# Refining a minibinder against a polyketide cyclase family protein

A tyrosine stands out from a β-strand of the target, Polyketide cyclase / dehydrase and lipid transport, in a site shared with a helix bearing leucines and basic residues. The binder is an 86-residue miniprotein.

Target sequence: MPDRAASFDVKACEVRYYGPHRLIPGRVTGVVRVIVEESFMGNLSRYHLDLKVKADVGSVPAAQVRTALLGHAAHQLNRLKARHTDRLPVAAE

Starting binder: HLPRYLEIDVDVYETPDGDLILVLTFIDPDTGDEIKISSTDNPKAYPKLDVSRPIHRERISVPEEEESPFSVARRLFRKFKRRFLQ

Predicted starting complex, target first:
């Protein structure tokens, strides 16, 4: 079956920065940079996404904060791919 | 039924090397958080270049169910590449 959906390959994913939330103690906000390569109908495109993420981390070590932020970014990216796919809903071609 | 629209701010930048970078900014309707997507066809275009002055800005509205932000980025990149980089 031909597949007209875009396919995405995550090339890089890193926490750019984060800091304490302005108002909510124990919450951090940050930005995760994701580099994605999209293949669609034989064409390649490269995207850099800056995803704003929040995590309720309390007082955990910095490595655990970064892991939590990366997990939230992955979840956000998966929702964007699933919700905004280029798959045609009703295709006769 | 009522289609939902995604409002996207588009900034177009030209690097000193003549590459285009598009930046799409919109609000994720599920979380309320801002999302920025930078699009380029040259992986060596660096986002730390001085992009304080876009060469073009516009705001678009796209139906959520008909077009993804990635599809929008592809379409707009080709349009602006033709318009600004001949």
């Amino acid at each position: 079956m031909p597949d007209r959906a875009a396919s995405f390959d995550v090339k890089a994913c890193e926490v750019r920065y984060y800091g304490p939330h302005r108002l909510i103690p124990g919450r951090v906000t940050g930005v995760v940079r994701v580099i994605v390569e999209e293949s669609f109908m034989g064409n390649l495109s490269r995207y850099h996404l800056d995803l704003k993420v929040k995590a309720d981390v309390g007082s955990v070590p910095a490595a655990q904060v970064r892991t939590a932020l990366l997990g939230h970014a992955a979840h956000q990216l998966n929702r964007l791919k699933a919700r905004h796919t280029d798959r045609l809903p009703v295709a006769a071609e | 039924h009522l289609p939902r629209y995604l409002e996207i701010d588009v900034d177009v930048y030209e690097t000193p090397d003549g590459d285009l970078i598009l930046v799409l900014t919109f609000i994720d309707p599920d979380t309320g958080d801002e999302i920025k997507i930078s699009s380029t066809d040259n992986p060596k275009a660096y986002p730390k270049l001085d992009v304080s002055r876009p060469i073009h800005r516009e705001r678009i509205s796209v139906p959520e169910e008909e077009e993804s932000p990635f599809s929008v980025a592809r379409r707009l990149f080709r349009k602006f590449k033709r318009r600004f980089l001949q």

All structures and effects described here are computed, not measured.

At the start, the binder's third strand pairs with the backbone of target His48 and Asp50. Its second helix lies against target Tyr47, while binder Asp28 and Asp30 form salt bridges with target Arg79 and Arg83. Each variant is built on, and compared with, the best design so far, called the reference. Residues belong to the binder unless marked as the target's.

## 1. I35K+S68Q

I35K+S68Q is predicted to be strongly unfavorable for binding. In the reference, Ile35 on the third strand rests against target Leu80, and Ser68 in a loop touches target His84. The variant cannot be placed reliably, so its contacts are unknown. A charged lysine may suit the leucine's surroundings poorly, but the two substitutions cannot be judged separately.

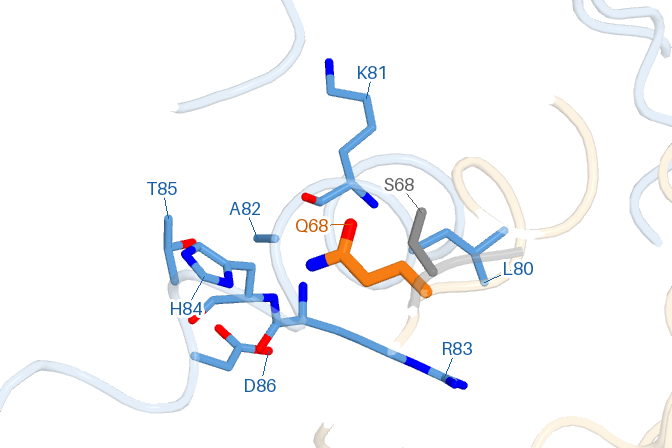
S68Q near target Arg83 and His84, with the old side chain in gray, the new one in orange and target residues in blue. In every panel, a dashed line is a polar contact in that particular model; the text counts only contacts that most of the models share.

## 2. F70H

If F70H is made, binding is expected to be far poorer. Phe70, on the second helix, nestles among target Phe8, Tyr47 and Leu49. With histidine, no dependable binding arrangement emerges. A smaller, more polar ring is probably a poor match for this hydrophobic patch.

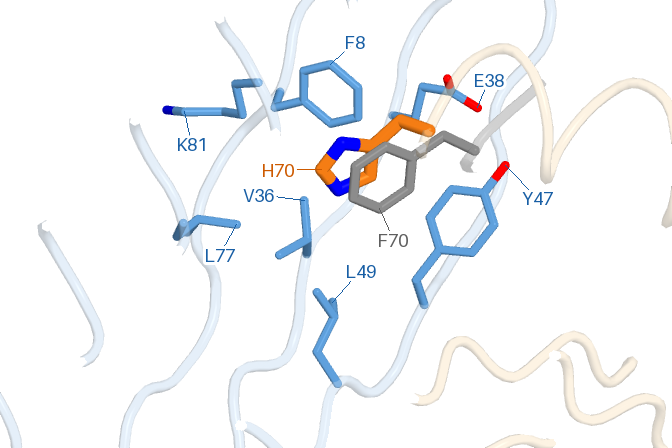
F70H laid onto the earlier design's pose, among target Phe8, Tyr47 and Leu49.

## 3. T31S+S71H

The T31S+S71H variant is modelled to bind about as strongly as the reference, which stays in place. Loop residue 31 only grazes target Arg79, whether threonine or serine. Ser71 has no steady partner, whereas His71 leans on target His84. Other contacts with that histidine appear, but Ile37 leaves target Leu49, so gains and losses may cancel.

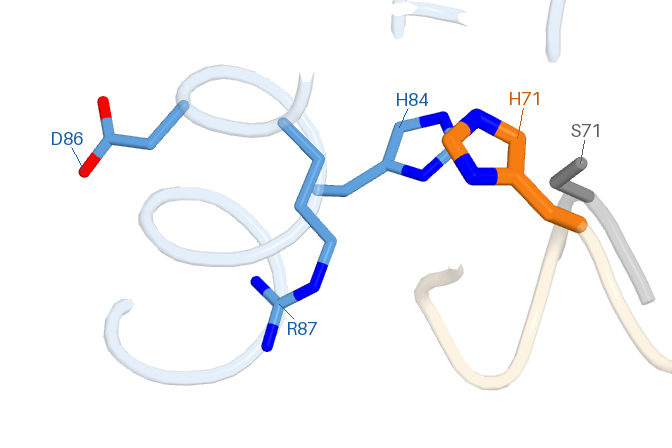
S71H beside target His84, Asp86 and Arg87.

## 4. K36G+S38R

The prediction is that K36G+S38R weakens binding. Lys36 and Ser38 make backbone hydrogen bonds with target Asp50 and His48, respectively, and the variant's placement is uncertain. Flexible glycine could destabilize the paired strand, or bulky arginine could crowd target His48.

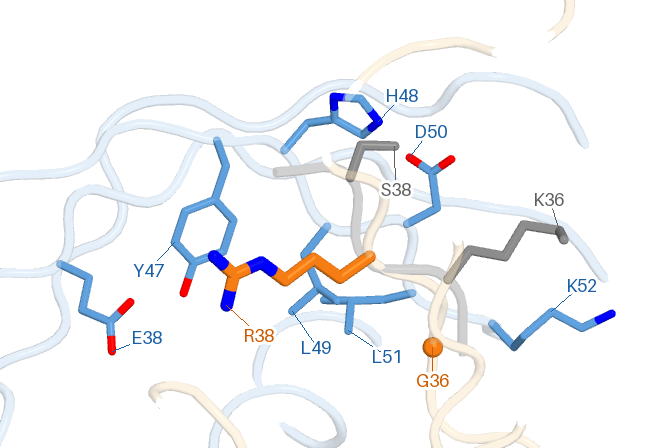
S38R and K36G along target His48, Leu49 and Asp50.

## 5. S71D

S71D greatly improves predicted binding and enters the reference. Where serine on the second helix has no lasting contact, aspartate forms salt bridges with target Arg4 and Arg87. Matching these positive charges plausibly drives the gain. Hydrogen bonds also shift: Glu34 pairs with the backbone of target Lys52, and Tyr46 replaces Thr40 as a partner for the backbone of target Arg46.

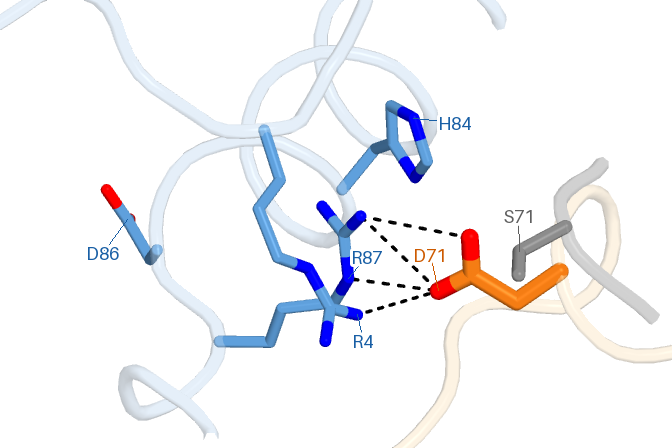
S71D with target Arg4, His84 and Arg87.

## 6. I35A+S39I

The binder is altered by I35A+S39I. Its modelled grip tightens, and both substitutions are carried forward. Ile35 presses against target Leu51, Gln76 and Leu80, while alanine only brushes that area. Residue 39 contacts target Tyr47 before and after, but isoleucine offers more nonpolar surface and favors strand geometry. Ile37 also regains target Leu49, and Phe70 reaches target Leu80. Either substitution could be responsible.

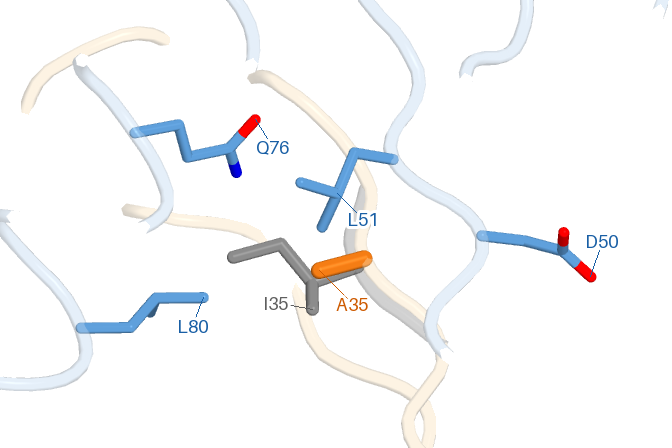
I35A near target Leu51, Gln76 and Leu80.

## 7. D28E+D33F

D28E+D33F is computed to be highly unfavorable for binding. Asp28, on the second strand, bridges to target Arg79 and Arg83, while glutamate keeps only the former. On the third strand, Phe33 trades a salt bridge with target Lys54 for packing against target Gln76 and Leu80. Asp30 also loses target Arg79, and Phe26 loses target Leu80. The new ring apparently cannot make up for the disruption around it.

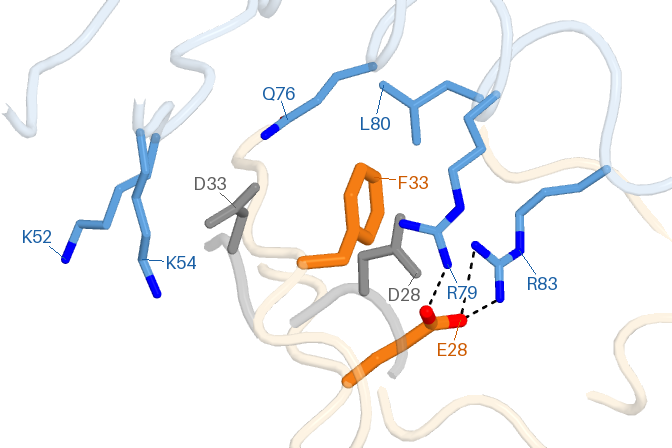
D33F and D28E with target Lys54, Gln76, Arg79, Leu80 and Arg83.

## 8. K36E+E64D

With K36E+E64D, binding is expected to be much poorer. The binder sits differently: the backbone of residue 36 pairs with target Lys52 instead of Asp50, and loop residue 64 moves its salt bridge from target Arg83 to Arg79. Repulsion between Glu36 and target Asp50 might upset the strand pairing, though neither substitution is tested alone.

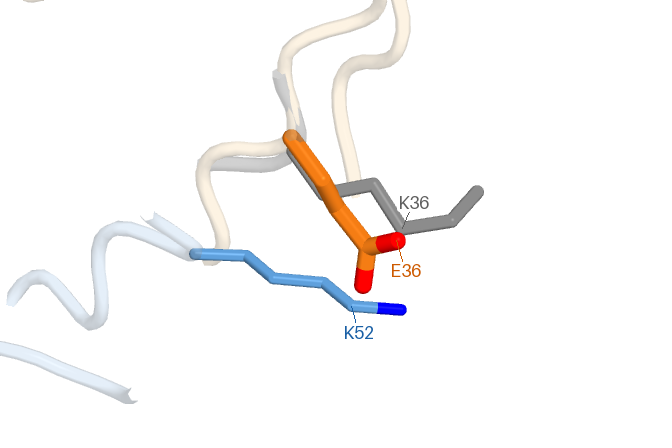
K36E beside target Lys52, with the old binder laid onto the new pose.

## 9. D33N+R74K

The D33N+R74K variant is predicted to bind less strongly than the reference. Neutral Asn33 gives up the salt bridge to target Lys54 and hydrogen-bonds to the backbone of target Lys52. On the second helix, Lys74 retains the bridge to target Glu38 but lacks arginine's contact with target Phe40. Either loss may matter.

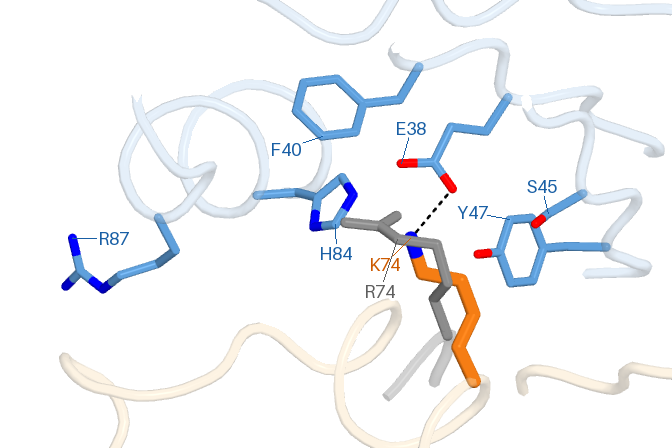
R74K near target Glu38 and Phe40.

## 10. A35E+Y46S

A35E+Y46S is expected to weaken binding sharply. Tyr46, on the first helix, hydrogen-bonds to the backbone of target Arg46 and lies against target His48, while serine holds neither. Glu35 packs against target Gln76, which alanine only skims, and the binder adopts another pose. Losing the tyrosine is a plausible cause, but this pair alone cannot establish it.

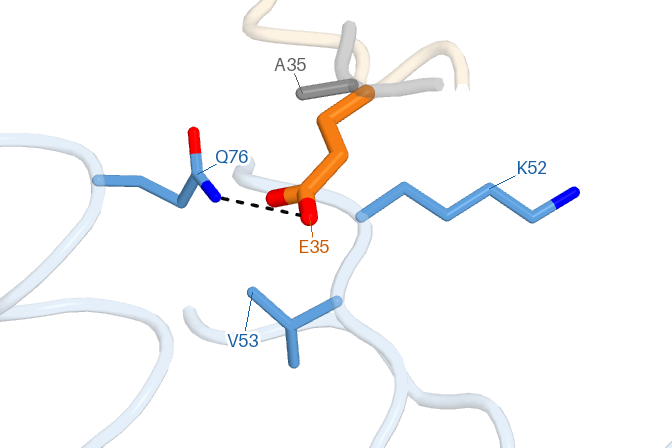
A35E near target Lys52 and Gln76, with the old binder laid onto the new pose.

## 11. K36R+E64L

K36R+E64L improves computed binding, and the variant becomes the reference. Arg36 preserves both the positive charge and the backbone bond to target Asp50. Leu64 gives up glutamate's salt bridge with target Arg83 and hardly reaches that residue. Elsewhere, Glu34 gains a salt bridge with target Lys52, and Ile37 loses target Leu49. These contacts do not clearly explain the gain.

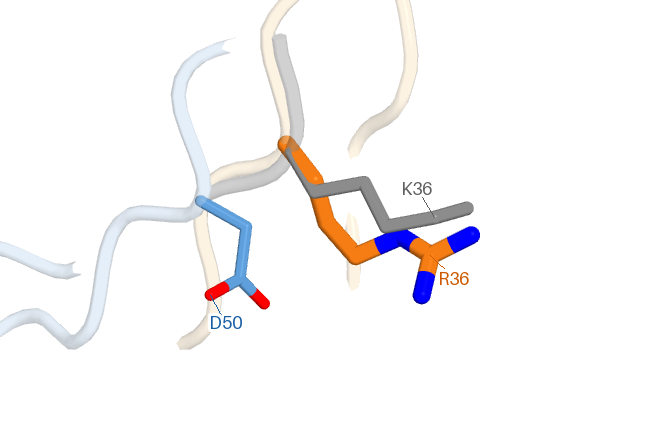
K36R beside target Asp50.

## 12. L64E

The binder is altered by L64E, and its predicted hold loosens. This reversal isolates position 64: with Arg36 present, leucine is preferred. The restored glutamate does not recover its bridge to target Arg83 and only grazes target His84 and Arg87. Since neither side chain makes much contact, the preference may arise within the binder's own loop.

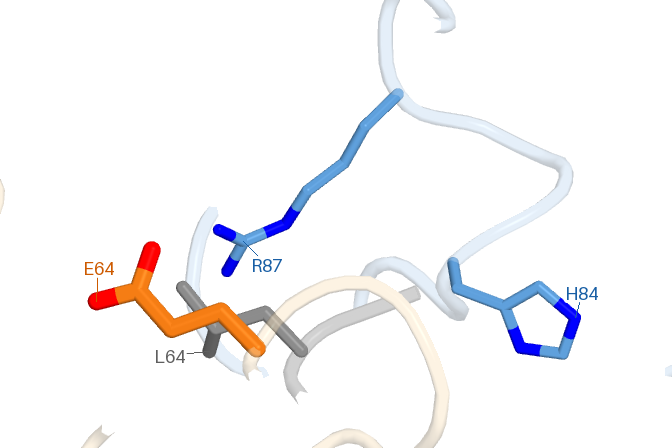
L64E near target His84 and Arg87.

## 13. Y46S

Y46S alone is very unfavorable for predicted binding. Serine again loses the hydrogen bond to the backbone of target Arg46 and the contact with target His48. Both side chains carry a hydroxyl, so tyrosine's reach and ring seem to be what matter. This substitution could account for variant 10, leaving the effect of A35E unresolved.

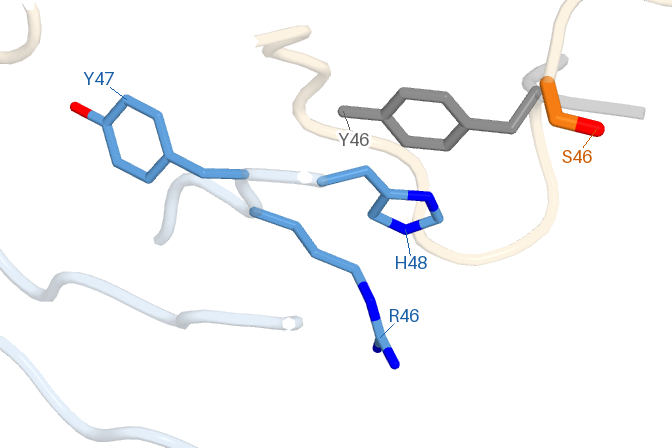
Y46S with target Arg46, Tyr47 and His48.

## 14. F70L

If F70L is made, modelled binding is far poorer. In the reference, Phe70 fills a pocket lined by target Phe8, Val36, Tyr47, Leu49, Leu77, Leu80 and Lys81. Leucine keeps target Leu49, Leu80 and Lys81 but misses the rest, including the aromatic residues. Hydrophobicity alone appears insufficient without the size and flat shape of the ring.

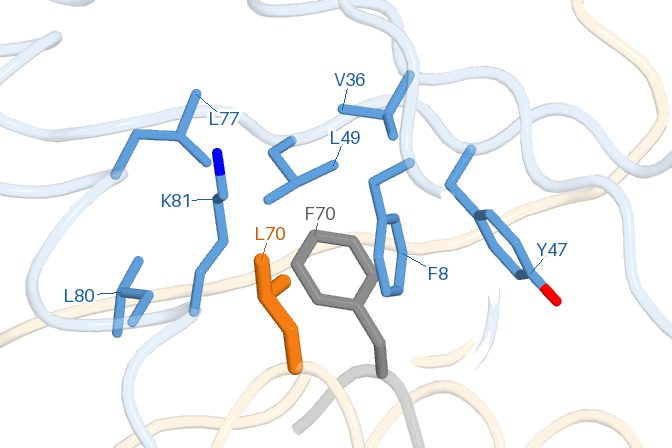
F70L among target Phe8, Tyr47, Leu49, Leu80 and Lys81.

## 15. I39W

The I39W variant is computed to bind about as well as the reference, so Ile39 stays. Tryptophan keeps the contact with target Tyr47 and adds target Ser45. However, Asp33 loses its bridge to target Lys54, and Phe70 loses target Leu77 and Lys81. The position seems to accept extra bulk without a net benefit.

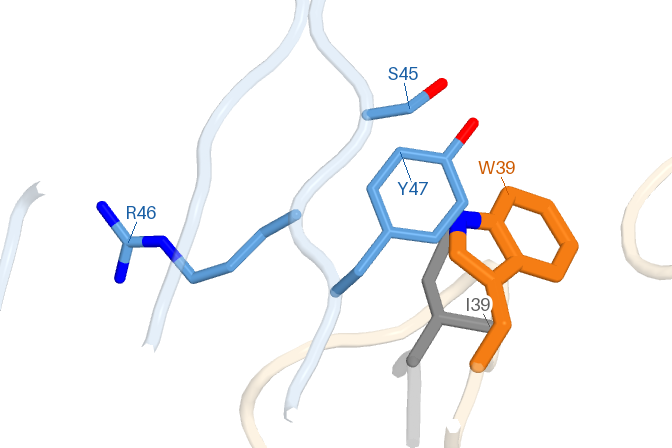
I39W beside target Ser45 and Tyr47.

## 16. I39V+F70V

The expectation is that I39V+F70V weakens binding greatly. Val39 still meets target Tyr47, but Val70 retains only target Phe8 and Leu80 from the pocket, and the binder shifts. Given the other results at position 70, an underfilled pocket is the likelier cause, although I39V may contribute.

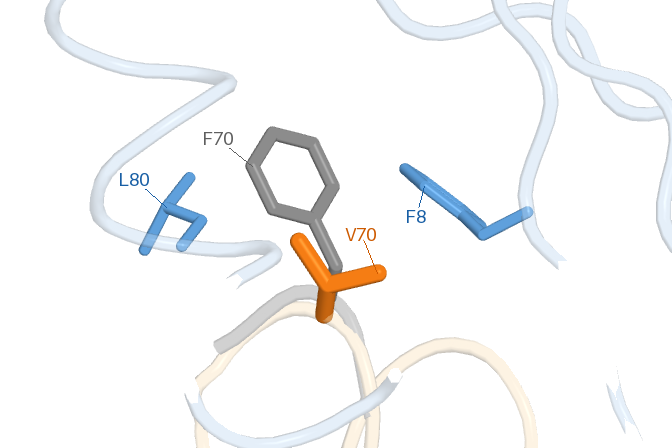
F70V near target Phe8 and Leu80, with the old binder laid onto the new pose.

## What the target wants from a binder

The best design is variant 11, which carries I35A+K36R+S39I+E64L+S71D. Its interface is modelled with confidence, and it is predicted to bind far better than the start.

Final binder: HLPRYLEIDVDVYETPDGDLILVLTFIDPDTGDEARISITDNPKAYPKLDVSRPIHRERISVPLEEESPFDVARRLFRKFKRRFLQ

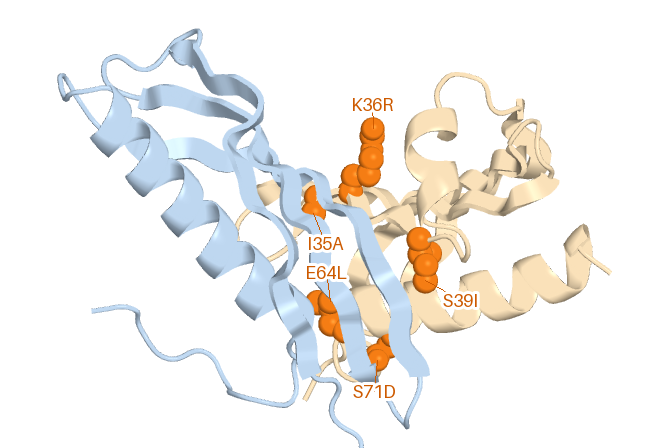
The final complex, with the target in pale blue, the binder in pale orange and side chains that differ from the start as orange spheres.

The predictions favor aromatic anchors: phenylalanine at 70 to fill the pocket between the target's strands and helix, and tyrosine at 46 to reach target Arg46 and His48. They also favor a strand whose residues 34, 36 and 38 pair with the backbone of target Lys52, Asp50 and His48. Along it, the best design has a basic residue at 36 and combines a small alanine at 35 with a hydrophobic side chain at 39.

Around this core, the favored designs match the target's charges. Aspartates at 28, 30 and 33 face basic target residues, and Arg74 meets target Glu38 and Phe40. Aspartate at 71 gives the clearest single gain, although its partner in the final model is target Arg83 rather than Arg4 or Arg87. Acid is not preferred everywhere, since leucine outperforms glutamate at 64.

The predictions argue most directly against smaller or more polar side chains at 70 and serine at 46. On the less certain evidence of paired substitutions, they also discourage glycine or glutamate at 36, lysine at 35, arginine at 38, and replacing Asp28, Asp33 or Arg74.